# Side-chain swaps in a nanobody against a cytoplasmic protein

Target, a cytoplasmic protein (possibly a single domain): MAGYIALLRGINVGKKNRIKMVDLKQLFVNMGFGEVQTYIQSGNVLFKSNEDEEPLRKKIELGFETAFGIEVSVVLRTAEELEWIIQDCPYTKEVVAEADLSSEGESLYVVLLIHAPSQEKIELLDTYTTESDEYRIEGRNVYLLFRHGIRNSRLADNLAKLGVPATVRNWKTINKLGMLAKDI

Starting nanobody, numbered sequentially: EVQLVESGGGVVQPGGSLRLSCAASGFDLKYLTMSWVRQAPGKGPEWVSAISPNGGETYYADSVKGRFTISRDNSKNTLYLQMNSLRPEDTALYYCAKDHELFPDVGPQISSQGTLVTVSS

Predicted structure:
């Protein structure tokens, strides 16, 4: 049994939460997953399974649509992979703290992709970096650093050009999920 | 430069209709969920509607369901809001906003001047 984190995309629209976290938890329990725990309304679900990632992802996407009538995209990481994401962060705590001050909030985010993007797509994304908005790619994870927030960021606005299904979480959420994943 | 410019507002009597437009430049709408947000005089911003990047899914606040229709034309990089059966309580400054769906912890962000809709007899 491996510990997994499901990171869902598409369950919130604007400021409206489309699905209650208690119902999301119950869906995963009904699918037969062990030790199901949800974290915050952005759709993070910790659970245990012995299934391989791709069949598991498809199962969850189908189960969600069947139960709620809403299409969702799911990104999966194992607890071990999430630990690597945290440990391998290319930005120091000092750099992040400085960027948090200039952003007046969260500056560091992780894009979690279902697979690594092509080199062509990476080169395209690089055209949107600036002195204040930068990224580092590590396989199928992209660390994003915004020194002035995301509202007017060309980098943030063009992430979908990587061409791979993905979702993003801020650094605070990533670390909290890492802590929770150690307990499953 | 990233810009969103709204147009199509005006004064209309109750029961009337207006069509709002939002022209985007500096980025491609087709990669983003887009929203309409409104702000009535003396009130905070209220989310109105959203549309997925390909237009396949649309979402509405309960207060406008059945009266408003969001749409997009990605070839023209433009977002629309068709507003029918307008009521005095629909009077507001209307903004289009990028909804970074990839960033689920962040809601729609207003970065424009908006277009004023006044519904009065």

All structures and effects described here are computed predictions, untested by experiment.

## The CDR1 and CDR3 loops

In the model, Y31D/T33G/L102M/V106I appeared to leave the nanobody better at binding the target. In CDR1, Y31 had rested against target A160 and K161, whereas D31 formed a salt bridge with that lysine. In CDR3, M102 kept the leucine's contact with target R9 and its main-chain hydrogen bond with V168. The longer, flexible methionine also packed against target L159, T167 and V168, and its backbone bonded to T167. Binder position 33 still had no stable partner, and I106 lay against target I150 as the valine had.

Packing against target V13, G14 and F146 was lost elsewhere. The new contacts plausibly outweighed this, although no single swap could be credited. The candidate became the reference, the design on which further swaps were made.

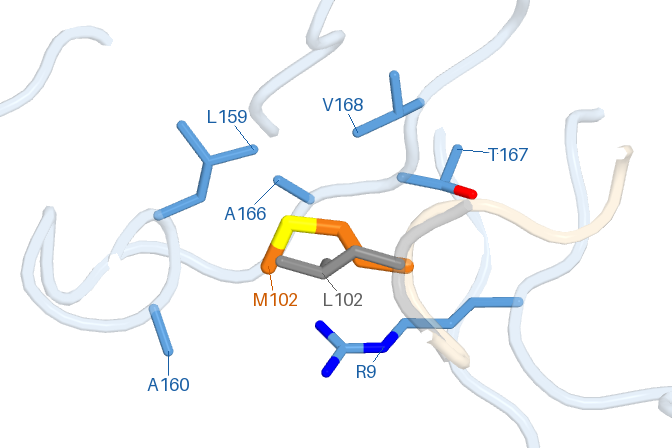
L102M beside target R9, L159, T167 and V168, with the old side chain gray, the new one orange and target residues blue. Only one of the repeated predictions is pictured each time, with dashes for its possible hydrogen bonds; the text goes by what most predictions agree on, which may be fewer bonds.

When F27R was made, predicted binding went down sharply. Binder F27 had lain against D157 in a target helix, and with arginine the complex could not be modelled reliably. The nearby aspartate might seem to invite a positive charge, but the aromatic ring may have been needed to shape CDR1. The swap was dropped.

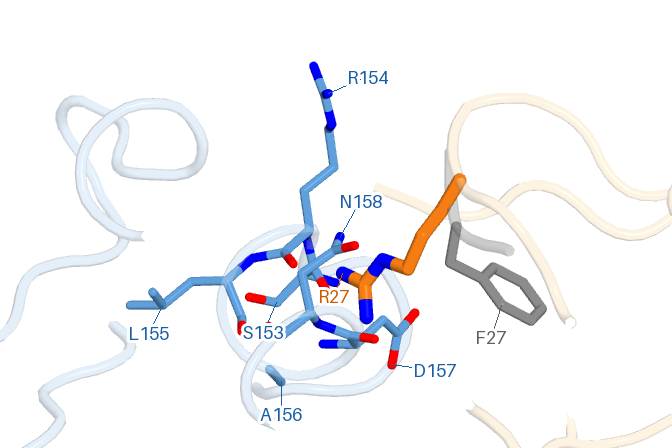
F27R laid onto the earlier pose, near target R154, D157 and N158.

For D31L/L32R/M102L/P104L, the computed consequence for complex formation was a large loss. The swaps removed the acid paired with target K161 and replaced binder L32, which touched target D157, and P104, which touched target S42 and R169. No dependable pose emerged, so the cause stayed unresolved, although leucine at 102 had been tolerated in the starting design. The reference stood.

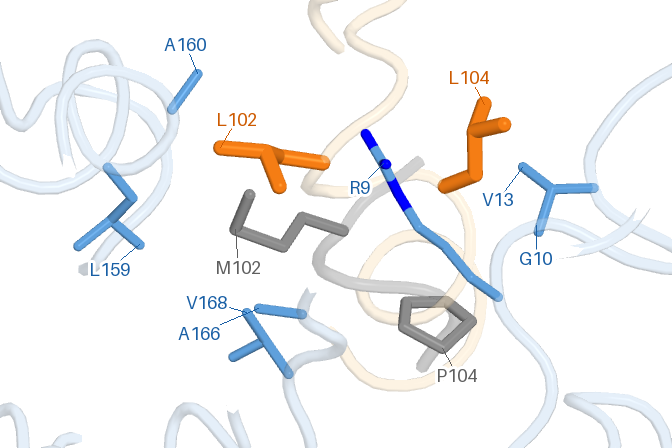
M102L and P104L with target R9, G10, V13, L159 and V168.

With D28S, the binder was predicted to hold the target less firmly. Binder D28 had formed a salt bridge with target K161, while the neutral serine found no lasting partner. An added contact between binder M102 and target A166 did not compensate. The lysine apparently benefited from this acid even with binder D31 present, and D28 was retained.

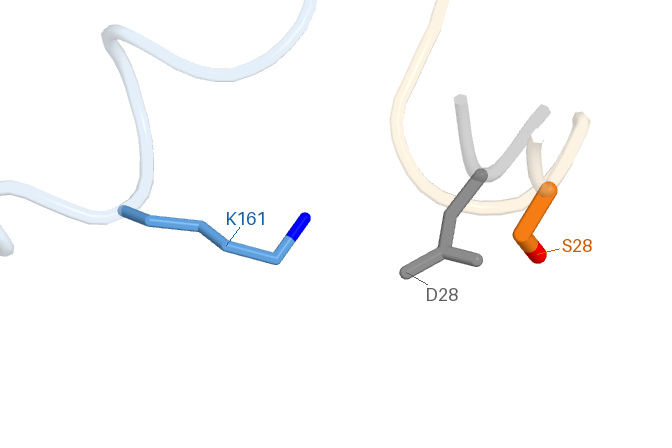
D28S next to target K161.

Versus the reference, F103V was predicted to bind about equally well. Binder F103 occupied a hydrophobic patch formed by target Y109, I150, A156, L159 and V168. Valine no longer reached A156 or L159 but kept the rest, and binder Y59 gained a hydrogen bond to target N17. A smaller nonpolar group thus seemed sufficient, but it offered no advantage and F103 stayed.

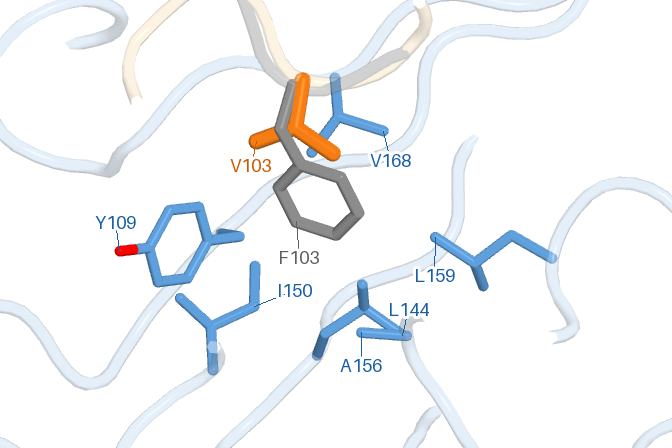
F103V among target Y109, I150, A156, L159 and V168.

In the model, D105E appeared to make the nanobody a better binder. Binder D105 had hydrogen-bonded to S42 in a target loop. Glutamate instead lay along target strand residues R169 and N170, bonding to the backbone and side chain of N170 and to T173 in the following helix. Since the charge was unchanged, the extra methylene probably helped by bringing the carboxylate within reach of these donors. This candidate became the reference.

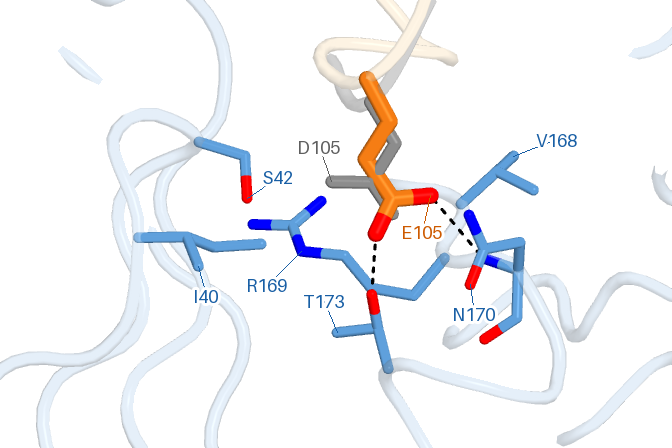
D105E with target S42, R169, N170 and T173.

Once N54D/T58I/M102W/P104V was introduced, predicted binding fell. Binder positions 54 and 58 had no persistent target contact before or after. W102 still touched target L159 and V168 but lost R9, A166 and the main-chain bond with V168, while V104 kept target S42 and lost R169. The salt bridge from binder E101 to target K16 also disappeared. The bulky indole or the loss of proline's rigidity may have displaced CDR3, but the effects were not separated. None of the swaps was kept.

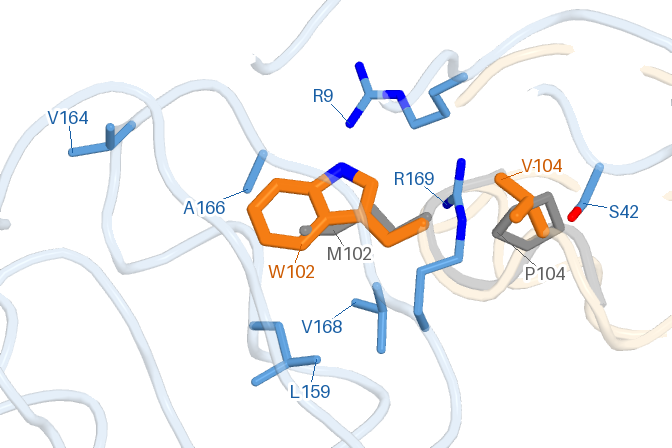
M102W and P104V with target R9, S42, L159, V168 and R169.

The modelled consequence of M102S was a large loss in complex formation. Methionine had packed against target R9, L159, A166 and V168, and with serine the binder could not be placed with confidence. Serine can make the same main-chain bond in principle, so the nonpolar side chain was probably what secured the loop against the target strand. M102 remained.

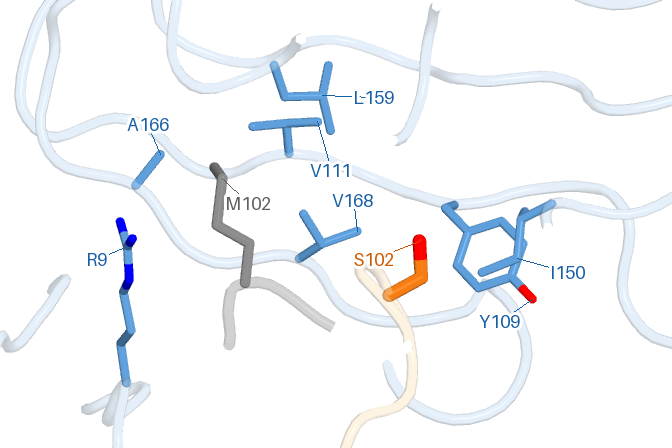
M102S superimposed on the earlier pose, near target R9, L159, A166 and V168.

With D28Q, the binder was expected to grip the target less firmly. Glutamine lost the salt bridge to target K161 and made no stable replacement. Binder V2, G26 and D31 also lost contacts with target R154, N158 and A160, respectively, although binder M102 now reached A160. As with serine, polarity seemed a poor substitute for negative charge, and the aspartate stayed.

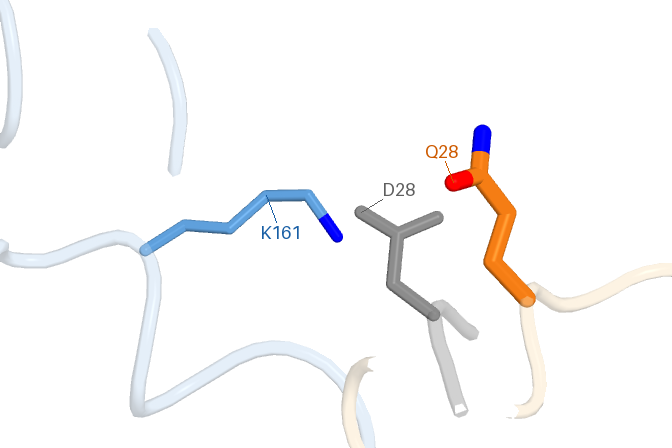
D28Q next to target K161.

## The base of CDR3 and the rim

Compared with the reference, I110Q bound about equally well in the prediction. The backbone of binder I110 had hydrogen-bonded to target R151, which glutamine only grazed. Binder S111 lost its bond to target N152, while F103 and E105 gained packing against target L144 and T173, respectively. These changes may have cancelled out, and the swap was not adopted.

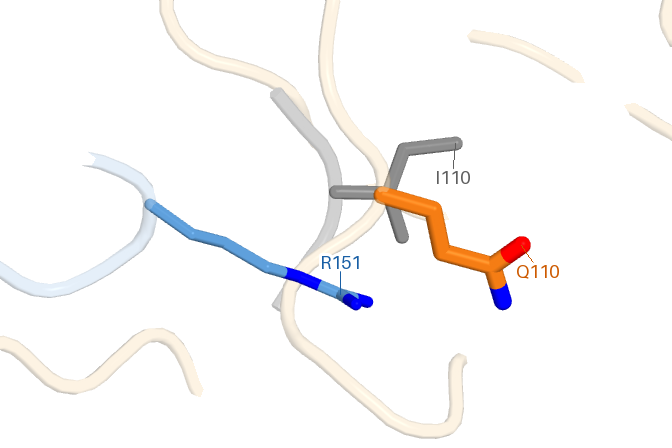
I110Q beside target R151.

In the model, I110D appeared to leave the nanobody far worse at binding. The pose shifted, and D110 lay against target E104 instead of bonding to R151. Binder V2, G26 and F27 lost their contacts with target R154, N158 and D157, while the binder's N-terminal segment formed backbone bonds to target R151 and N152. Because neutral glutamine had been tolerated, aspartate's charge or shorter shape was the likelier problem. I110 was retained.

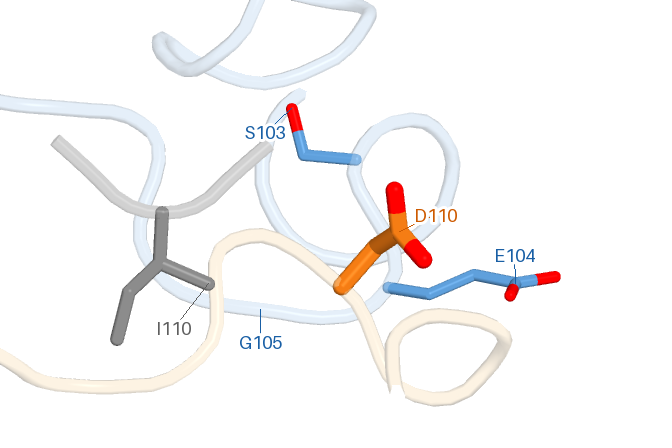
I110D near target S103, E104 and G105, with the earlier binder laid onto the new pose.

When S52Q was made, predicted binding stayed about level. Serine at this CDR2 position had no consistent target partner, and the longer glutamine only brushed target loop residues K16 and N17. Such marginal contact presumably added little, and the reference was unchanged.

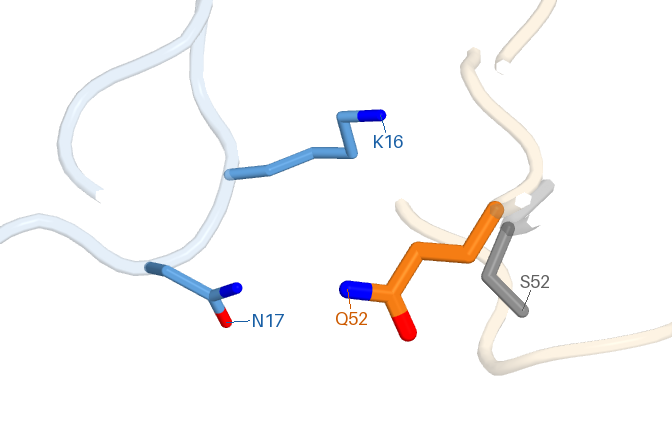
S52Q near target K16 and N17.

For G26E/F27H/Y59L/I110Y, the computed effect on complex formation was a loss. E26 gave up the glycine's backbone bond to target N158 and merely skimmed R154. H27 packed against target R154 and D157 and hydrogen-bonded to the latter. L59 still touched target K16 but, lacking a hydroxyl, lost the bond to N17. Y110 preserved the backbone bond to target R151, although binder S111 lost its contacts with R151 and N152. The lost hydrogen bonds may have outweighed the histidine's gains, and the set was discarded.

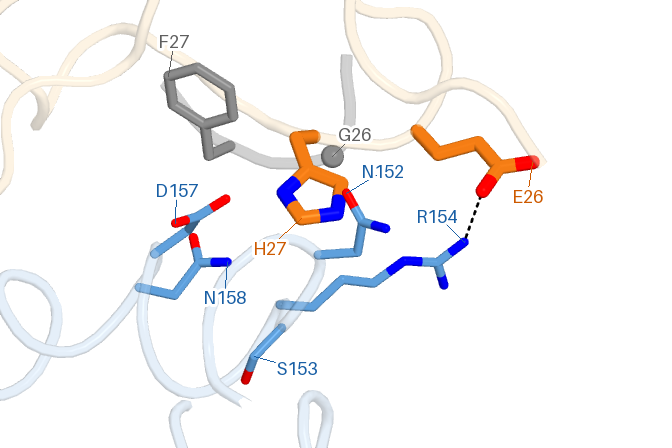
F27H and G26E with target R154, D157 and N158.

## Contacts across the CDR loops

With D28Y/F103L/P104Q/I110A, the binder was predicted to hold the target far less firmly. No trustworthy complex was obtained, so new contacts could not be assessed. Removing the acid facing target K161 had already proved costly, whereas other single swaps at binder positions 103 and 110 had been tolerated. Replacing the proline beside target S42 and R169 may have added to the damage, but that change was never made alone. The reference stood.

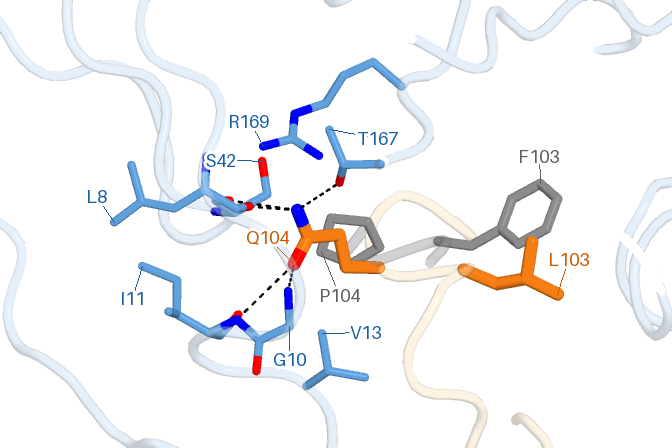
P104Q and F103L with target G10, V13, S42, T167 and R169.

Versus the reference, D31M/S52E/K98A/H100Y was predicted to bind far worse. Binder K98 had formed a salt bridge with target D157 and a hydrogen bond to the R151 backbone. Binder H100 had also bonded to D157, and D31 had paired with target K161. The candidate had no credible pose, plausibly because so much polar pairing was removed at once, and it was not carried forward.

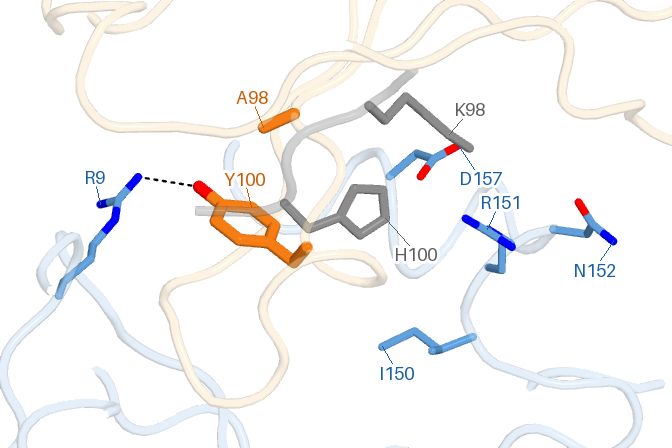
H100Y and K98A with target I150, R151 and D157.

In the model, P53E appeared to leave the nanobody better at binding. Proline at this CDR2 position had made no sustained target contact, whereas glutamate formed a salt bridge with target R9, the loop arginine also touched by binder M102. The backbone of binder D99 gained a hydrogen bond to target K16, and P104 lost contact with target R169. The added acid probably suited this basic loop, although greater backbone freedom could also have contributed. This candidate became the reference.

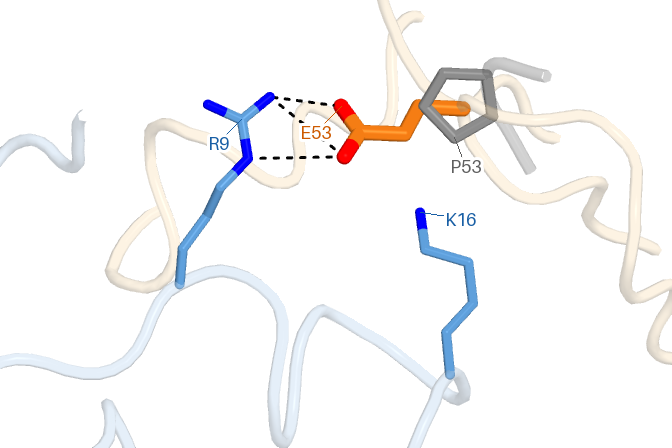
P53E with target R9 and K16.

When F27Y/L32V/G33R/I51R was introduced, predicted binding dropped steeply. Binder F27 and L32 had both packed against target D157, but Y27 only grazed R154 and V32 scarcely reached D157. Binder positions 33 and 51 lost their faint contact with target K16, and the new arginines formed no salt bridges. Binder D28 also lost its pairing with target K161. Looser CDR1 packing and positive charge near a basic target loop may both have mattered, despite some added packing elsewhere. The reference was kept.

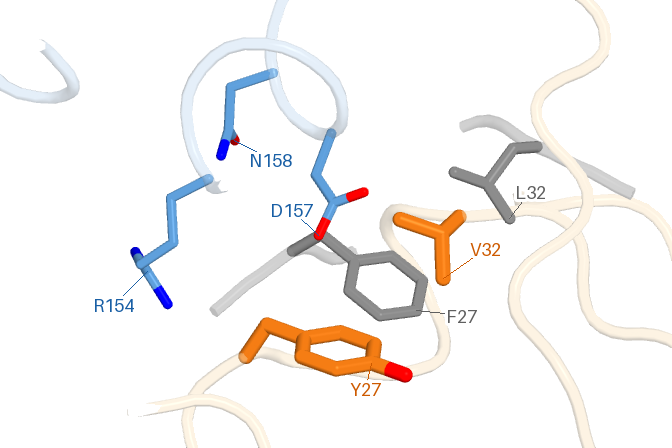
F27Y and L32V with target R154, D157 and N158.

## The complete interface

The best design carried Y31D/T33G/P53E/L102M/D105E/V106I. It was predicted to bind far better than the starting nanobody, and its interface was modelled with confidence.

Final sequence: EVQLVESGGGVVQPGGSLRLSCAASGFDLKDLGMSWVRQAPGKGPEWVSAISENGGETYYADSVKGRFTISRDNSKNTLYLQMNSLRPEDTALYYCAKDHEMFPEIGPQISSQGTLVTVSS

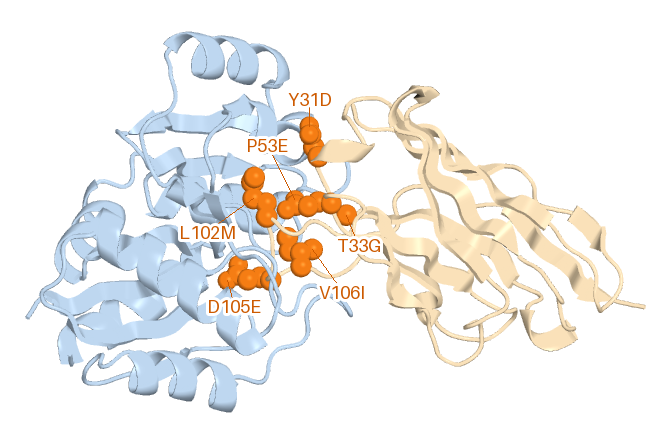
The final complex, with the target pale blue, the binder pale orange and side chains that differ from the start as orange spheres.

The predictions favored a nonpolar CDR3 core surrounded by well-placed acids. Binder position 102 suited a flexible hydrophobic side chain, with methionine covering target L159 and V168 while its backbone paired with the strand. Position 103 accepted either phenylalanine or valine against the adjacent hydrophobic patch. Around this core, the preferred acids were aspartates at 28 and 31 facing target K161, glutamate at 53 facing target R9, and glutamate at 105 reaching target N170 and T173. Binder F27, L32 and K98 gathered around target D157, and P104 rested on target S42, although positions 31, 32, 98 and 104 were varied only in combination.

The predictions disfavored neutral residues at binder position 28, arginine at 27, serine at 102 and, less certainly, tryptophan at 102 or the replacement of K98, H100 and P104. Aspartate at 110 was also strongly disfavored, so negative charge appeared useful only where a basic residue or hydrogen-bond donor on the target was positioned to meet it.